Mutations in a minibinder against a Maribacter YopX domain protein

The target is the YopX protein domain-containing protein of Maribacter sp.

Target sequence: MKSQELRIGNWVDFEYGETERTYGFETQIEDAEDLVQIEHGNMKCRAIPLTKEWLEKFGFVKKTHSYTKDRISIKEQRKGYYFYHTGMEIKYVHQVQNLYYALTNEELTLKDETVIKD

Starting minibinder: QVEVLSIRIVDEEEEEEEEDEGLSEDEKVERVFRLVERHPKAVLKKLKKSKGSVRIIVTAKEDGRKMRINLLLNESLKRIFIKFLRHKLRQ

This is the structural model for those sequences.
Amino acid sequence: MKSQELRIGNWVDFEYGETERTYGFETQIEDAEDLVQIEHGNMKCRAIPLTKEWLEKFGFVKKTHSYTKDRISIKEQRKGYYFYHTGMEIKYVHQVQNLYYALTNEELTLKDETVIKD
Amino acid sequence: QVEVLSIRIVDEEEEEEEEDEGLSEDEKVERVFRLVERHPKAVLKKLKKSKGSVRIIVTAKEDGRKMRINLLLNESLKRIFIKFLRHKLRQ
Repeated sequence: MKSQELRIGNWVDFEYGETERTYGFETQIEDAEDLVQIEHGNMKCRAIPLTKEWLEKFGFVKKTHSYTKDRISIKEQRKGYYFYHTGMEIKYVHQVQNLYYALTNEELTLKDETVIKD
Repeated sequence: QVEVLSIRIVDEEEEEEEEDEGLSEDEKVERVFRLVERHPKAVLKKLKKSKGSVRIIVTAKEDGRKMRINLLLNESLKRIFIKFLRHKLRQ
């Protein structure tokens, strides 16, 4: 995964350890320094595979064979996800975030991170 | 049953690698993450005051046995550790 694919706010799986079995945790890229460290190879991360659970967490609503939020529809076909208008495959969480931003000029947020009244 | 007895953050050059239970570096990282995640504010405060690479030394009691883990946090691992602790604060 190239750092050029990543933006502040993207969800990735940050790694620690250099063995075949790598420990990690999923969190967001928080600032420009995160991007610099990833580009330089000092911090390693993996793309998070897109799942229906992630789409639902972003507030996409399930339809028969697609997930829709605002003007964006993502088709689910044979374990893959595809942008409706172009047929482009969307493999990773950060890709749906960047697609949504490119089309709406707004960031995807987690549905559960919206304010729950205390 | 695990009880954290102390958490120290010291300069990289401070030295004496304390005795571990034969853990690999990856096992040390995982164990330290689990031991300190219950005290994210205190550990973050100490880490933010530090500059460069540091050693984190954790003494804990697990099932009646004391253990001591000495882990080197280079700048990138330290940054990952800070991100992990901030992630835990939000839970």

All structures and binding effects described here were computed, not measured, and remain predictions however plausible they seem.

Trial 1. Lys83Tyr + Arg86Phe changed the binder's third helix. Lys83 had lain against target Phe14 and Phe25, hydrogen-bonded to the Gln28 backbone and formed salt bridges with Glu30 and Asp34; Arg86 had also paired with target Glu30. Predicted affinity fell sharply, and no reliable binding pose emerged. Uncharged rings probably could not replace cations at this acidic patch. The starting design remained the current lead.

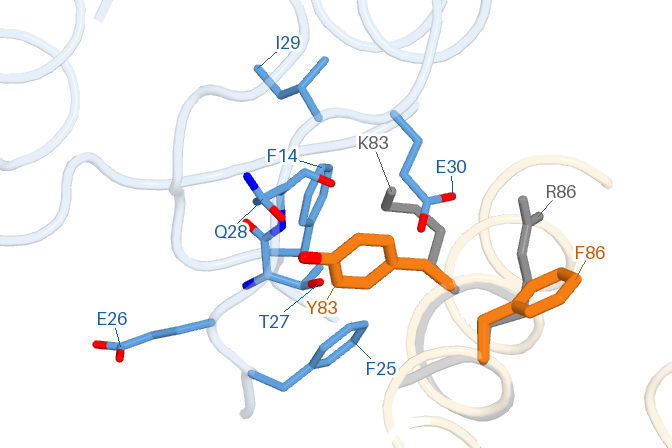
Lys83Tyr + Arg86Phe laid onto the earlier pose near target Phe14, Phe25 and Glu30, with old side chains gray, new ones orange and target residues blue. The close-ups each come from a single predicted structure, whose polar contacts are dashed; the text counts only contacts that most of the models share.

Trial 2. Ser24Thr + Glu27Gln altered a binder loop residue and one in the first helix, neither in steady contact with the target. The variant outperformed the starting design in silico and became the current lead. Gln27 only grazed target Thr19, while binder Phe84 gained contact with target Tyr16. Removing a negative charge near an acidic target may have helped, but the contacts explained little.

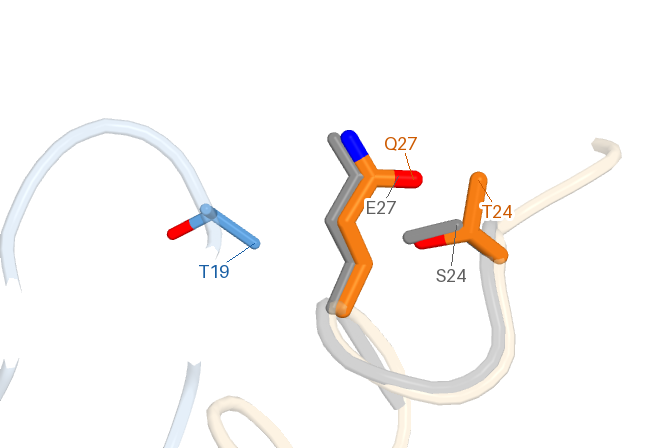
Glu27Gln + Ser24Thr near target Thr19, with the old binder laid onto the new pose.

Trial 3. Ser76Val + Phe84Tyr affected the third helix, where Ser76 touched target Asn42 and Phe84 rested on target Tyr16 and Phe25. The pair was predicted to be neutral and was not retained. Both new residues kept those partners, suggesting room for modest enlargement. Binder Arg90 gained a hydrogen bond to target Thr27, while binder Ile80 lost touch with target Phe14.

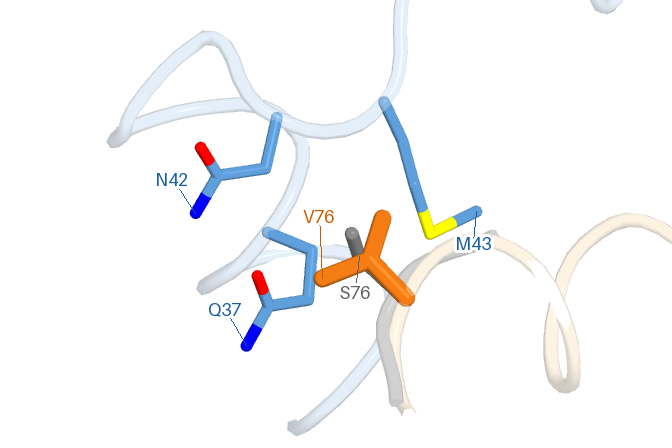
Ser76Val beside target Gln37, Asn42 and Met43.

Trial 4. Asp26Glu + Phe84Leu + Arg86Tyr spanned both contacting helices. Asp26, in the first, had sat against the like-charged target Glu18; Phe84 had touched target Tyr16 and Phe25, and Arg86 had paired with target Glu30. The combination was predicted to be strongly deleterious, with no dependable pose, and was dropped. Losing an aromatic ring and a salt bridge while keeping the charge repulsion could account for this, though no single mutation could be blamed.

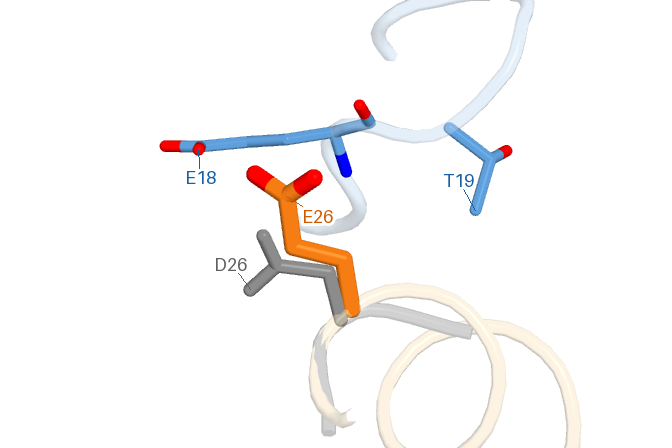
Asp26Glu laid onto the earlier pose beside target Glu18 and Thr19.

Trial 5. Asp26Ser + Lys83Leu + His87Asn replaced the acid beside target Glu18, the lysine bridging target Glu30 and Asp34, and a third-helix histidine that touched target Phe25 and hydrogen-bonded to the Glu26 backbone. This variant underperformed the current lead by a wide margin in silico and could not be placed confidently on the target. Leucine can imitate the hydrocarbon stem of lysine but not its charged tip, a likely part of the loss.

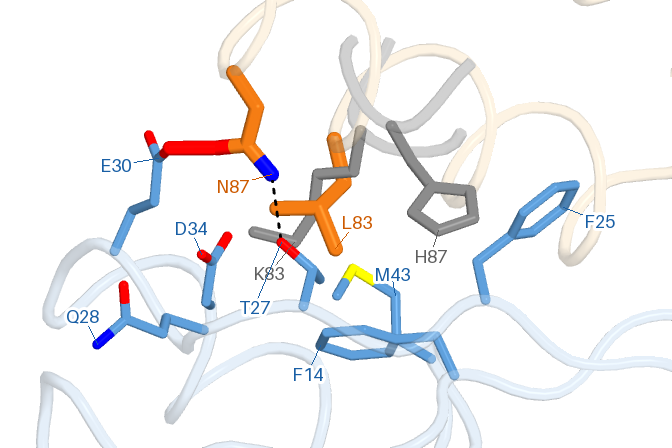
Lys83Leu + His87Asn near target Phe25, Gln28, Glu30 and Asp34.

Trial 6. Glu30Asn + Arg79Leu + His87Phe came next. In the first helix, binder Glu30 had hydrogen-bonded to target Tyr23. In the third, Arg79 had formed salt bridges with target Asp31 and Asp34 and touched Glu33 and Met43, while His87 had met target Phe25 and the Glu26 backbone. Predicted affinity fell, so the current lead stood. In a shifted pose, Asn30 hydrogen-bonded to target Tyr16, Leu79 lay against Gln37 and Met43, and Phe87 touched Phe25 and Thr27. The new packing apparently did not repay the lost salt bridges and backbone hydrogen bond.

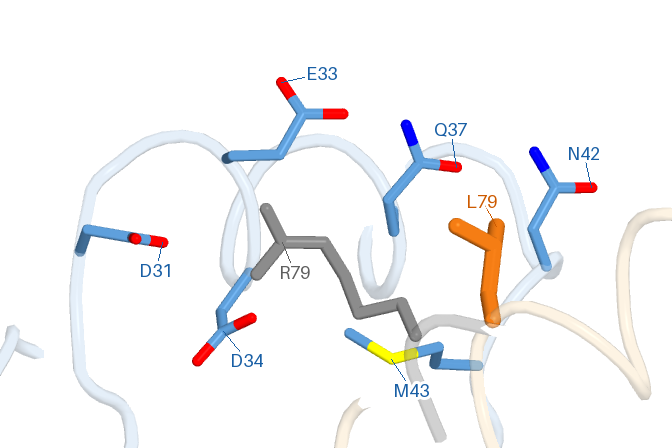
Arg79Leu among target Asp31, Glu33, Asp34, Gln37 and Met43.

Trial 7. Phe33Met + Arg86Lys exchanged a first-helix ring resting on target Tyr16 and the arginine paired with target Glu30. These mutations were together predicted to strengthen binding, and the variant became the current lead. Met33 and Lys86 preserved both interactions. Binder Asp26 and Glu30 gained contact with target Gly17, and binder Glu30 traded its hydrogen bond to target Tyr23 for one to the Glu18 backbone. Flexible methionine may have let the helix settle against this loop, although its effect was not isolated.

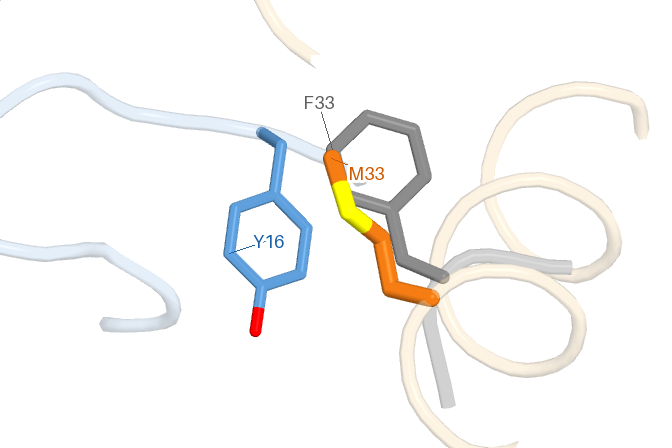
Phe33Met against target Tyr16.

Trial 8. Asp26His + Glu30Asn + Ile80Val involved three contacting residues. Asp26 had touched target Gly17 and Glu18. Binder Glu30 had lain against target Tyr16, Gly17 and Tyr23, bonded to the Glu18 backbone and paired with Arg21. Ile80, in the third helix, had covered target Phe14, Phe25 and Met43. The set was predicted to weaken binding and was discarded. His26 added target Thr19, but Asn30 kept only Tyr23 and Val80 no longer reached Phe14. The shorter side chains at 30 and 80 probably covered too little surface.

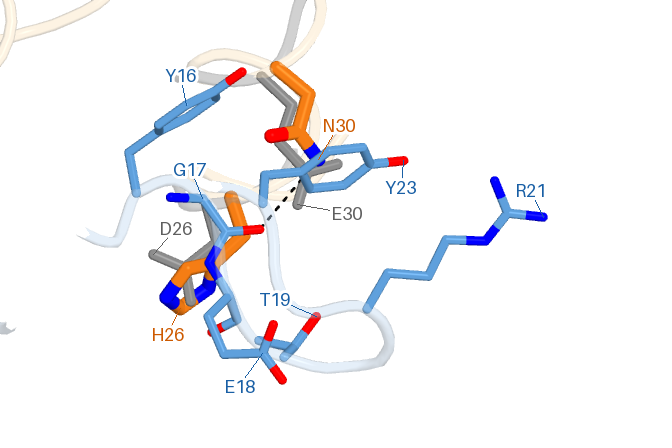
Glu30Asn + Asp26His beside target Tyr16, Gly17, Glu18, Thr19, Arg21 and Tyr23.

Trial 9. Met33Gly + Lys83Arg removed the side chain on target Tyr16 and enlarged the cation lying between the target's Phe14, Phe25 and acidic patch. Predicted affinity dropped steeply, no credible pose was found, and the current lead was kept. Glycine offers no side-chain packing and tends to destabilize helices, while arginine may have fitted the lysine site poorly; either could have contributed.

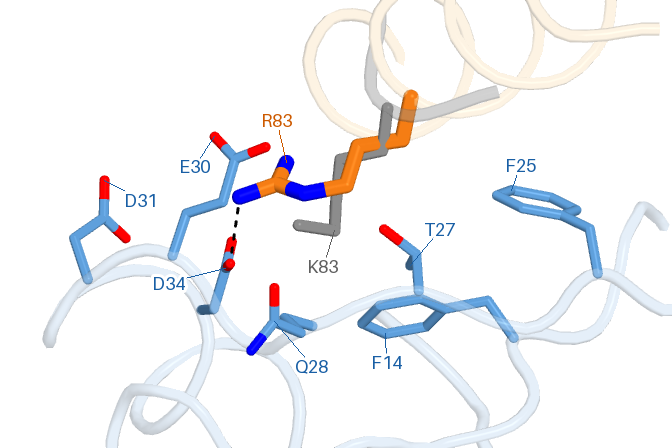
Lys83Arg near target Phe14, Phe25, Gln28, Glu30 and Asp34.

Trial 10. Arg79Tyr + His87Tyr put phenolic rings in place of the arginine paired with target Asp31 and Asp34 and the histidine bonded to the target's Glu26 backbone. The pair was predicted to be highly deleterious and was not kept. Without a trustworthy pose the cause was uncertain, but loss of the charge at 79 was again a candidate.

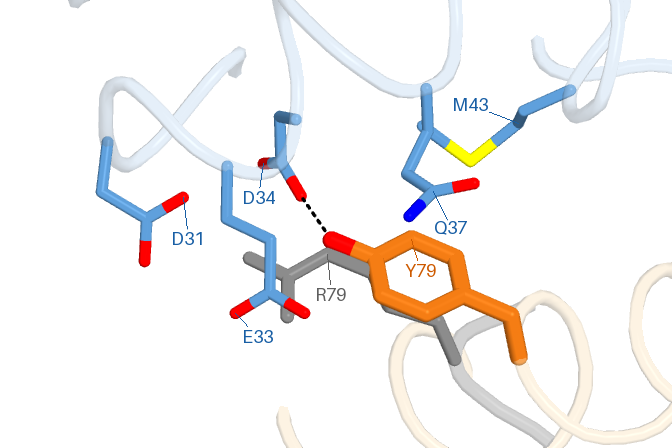
Arg79Tyr near target Asp31, Glu33, Asp34, Gln37 and Met43.

Trial 11. Gln27Glu + Glu30Tyr + Lys83Arg restored an acid at a position without steady contacts, replaced the binder glutamate spanning target Tyr16, Arg21 and Tyr23, and changed the lysine that reached target Phe14 and Gln28. The variant greatly underperformed the current lead in silico. Glu27 made no lasting contact, and Tyr30 touched only target Tyr23. Arg83 formed salt bridges with target Glu30, Asp31 and Asp34 but lost Phe14 and the Gln28 backbone bond. Positive charge alone may therefore be insufficient at 83, though the other mutations clouded the comparison.

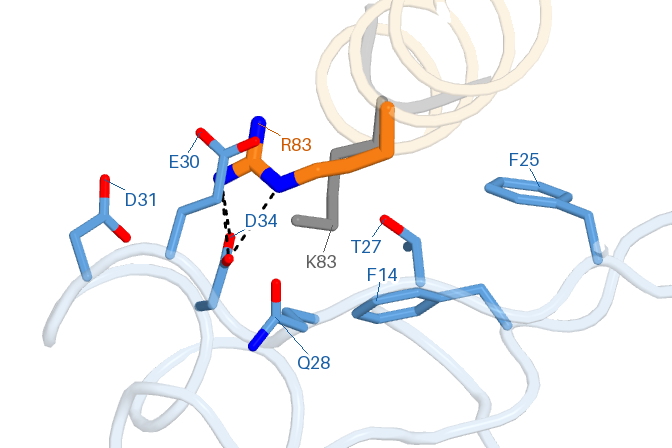
Lys83Arg with target Phe14, Phe25, Gln28, Glu30, Asp31 and Asp34.

Trial 12. Glu30Phe + His39Ser + Ile80Leu changed that same binder glutamate, a loop histidine with no steady target contact, and the isoleucine on target Phe14, Phe25 and Met43. Predicted affinity rose, making this the current lead. Phe30 packed against target Tyr16 and Tyr23, and Leu80 kept all of isoleucine's partners. Ser39 made no steady contact, and binder Val29 largely withdrew from target Tyr16. A nonpolar ring touching both tyrosines, which Tyr30 had not achieved, may have outweighed the lost polar bonds, but the credit could not be divided.

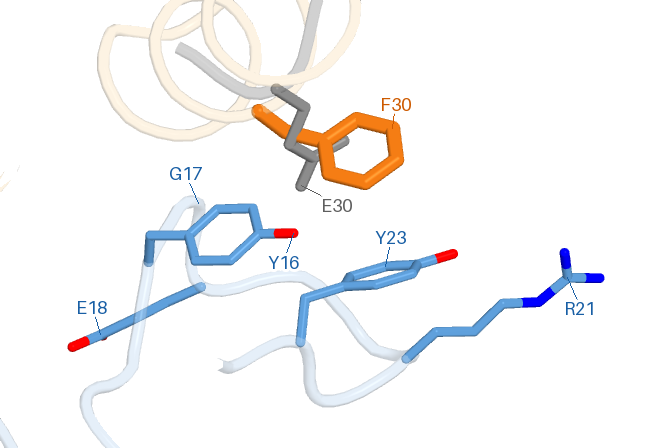
Glu30Phe beside target Tyr16, Gly17, Glu18, Arg21 and Tyr23.

Trial 13. Gln1Gly + Ser76Ala trimmed the binder's N-terminal residue, which lacked steady target contacts, and the serine on target Asn42. Predicted affinity was essentially unchanged, as was the current lead. Ala76 still touched Asn42, suggesting that the hydroxyl was dispensable. Target Tyr16 regained contact with binder Val29 and lost it with Phe84.

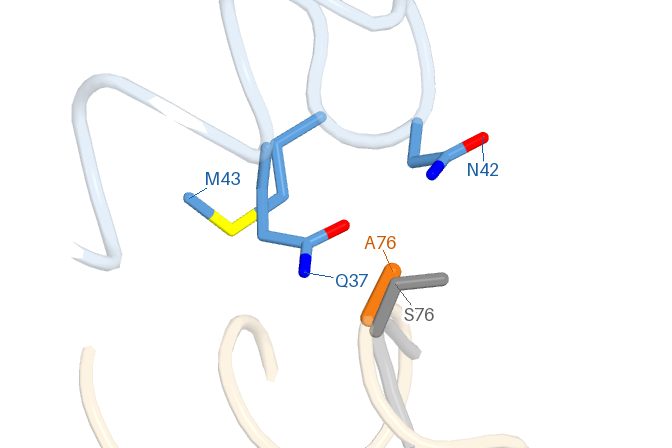
Ser76Ala beside target Gln37, Asn42 and Met43.

Trial 14. Val29Tyr + Lys46Leu enlarged a first-helix residue that just brushed target Tyr16 and replaced a second-helix lysine with no steady target contact. The pair was predicted to weaken binding and was set aside. Tyr29 packed on target Tyr16 and binder Asp26 hydrogen-bonded to it, but binder Met33 and Phe84 lost that residue, and Leu80 lost target Met43. Leu46 still made no steady contact. The large ring may have displaced better packing than it supplied.

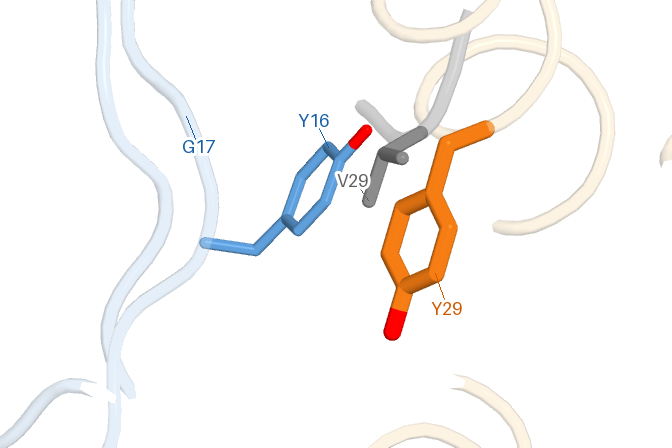
Val29Tyr beside target Tyr16 and Gly17.

Trial 15. Asp26Ala + Lys41Glu shortened the residue on target Gly17 and Glu18 and reversed a second-helix charge that had no steady target partner. The variant performed about as well as the current lead in silico and did not replace it. Ala26 kept both contacts and Glu41 gained none, so the carboxylate at 26 seemed to contribute little.

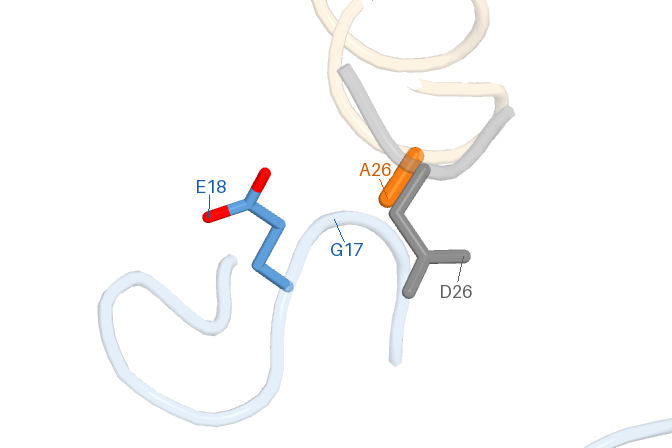
Asp26Ala beside target Gly17 and Glu18.

Trial 16. Asp26Ala + Ser76Ala combined alanines at the binder positions touching target Gly17 and Glu18 and target Asn42, respectively. The combination was predicted to be neutral and was not adopted. The contacts persisted, and Ala76 also touched target Gln37. Neither site appeared to need a polar side chain.

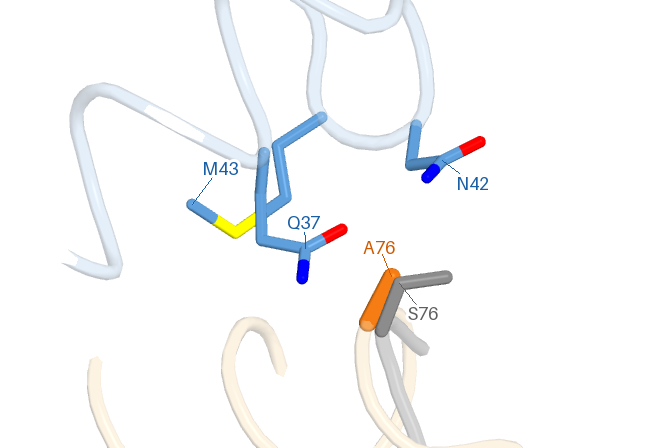
Ser76Ala near target Gln37, Asn42 and Met43.

Trial 17. Arg34Ala + Arg79Phe + Phe84Leu replaced a first-helix arginine hydrogen-bonded to target Tyr16, the arginine paired with target Asp31 and Asp34, and the ring on target Tyr16 and Phe25. Predicted affinity fell heavily, leaving no well-defined pose, and the current lead was retained. The result echoed earlier losses involving Arg79 or Phe84Leu without separating their effects.

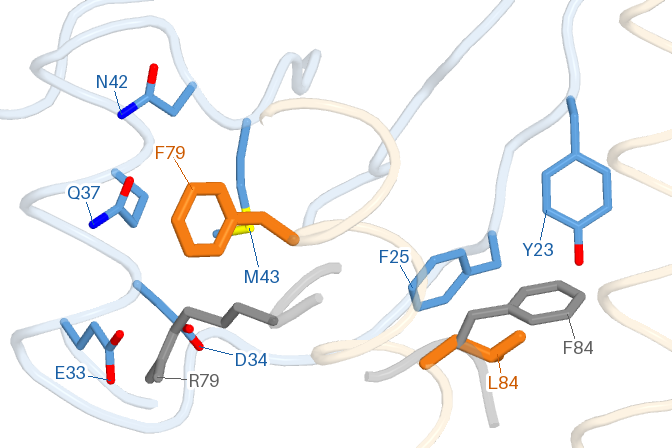
Arg79Phe + Phe84Leu near target Tyr23, Phe25, Glu33, Asp34 and Met43.

The best design came from trial 12 and carried Ser24Thr + Glu27Gln + Glu30Phe + Phe33Met + His39Ser + Ile80Leu + Arg86Lys. It far outperformed the starting design in silico, with a confidently predicted interface.

Final minibinder: QVEVLSIRIVDEEEEEEEEDEGLTEDQKVFRVMRLVERSPKAVLKKLKKSKGSVRIIVTAKEDGRKMRINLLLNESLKRLFIKFLKHKLRQ

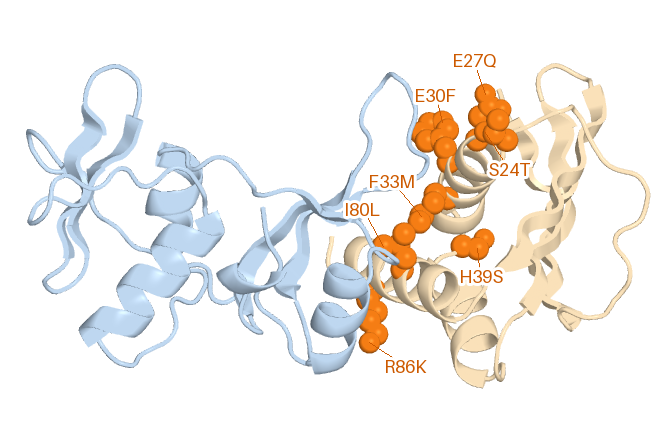
The final complex, with the target pale blue, the binder pale orange and side chains that differ from the start shown as orange spheres.

For this target, the predictions favor a binder that covers its exposed aromatic residues and sets cations against its acidic patch. On the third helix, they favor Arg79 facing target Asp31 and Asp34, and Lys83 lying across target Phe14 and Phe25 to reach Glu30, Asp34 and the Gln28 backbone. Every variant altering either residue fared worse, although always alongside other mutations. They also favor leucine or isoleucine at 80, an aromatic ring at 84, and His87 near the target's Glu26 backbone. A cation at 86 did better than a ring, though its salt bridge was not among the final design's main contacts.

On the first helix, the predictions favor Phe30 against target Tyr16 and Tyr23, with Met33 and Arg34 also engaging Tyr16. Binder positions 26 and 76 tolerate alanine, with no predicted gain. The changes to avoid, judging from these combined mutations, are removing the cations at 79 and 83, substituting arginine at 83, shrinking the side chains at 30, 80 or 84, placing glycine at 33, and crowding target Tyr16 with a large residue at 29.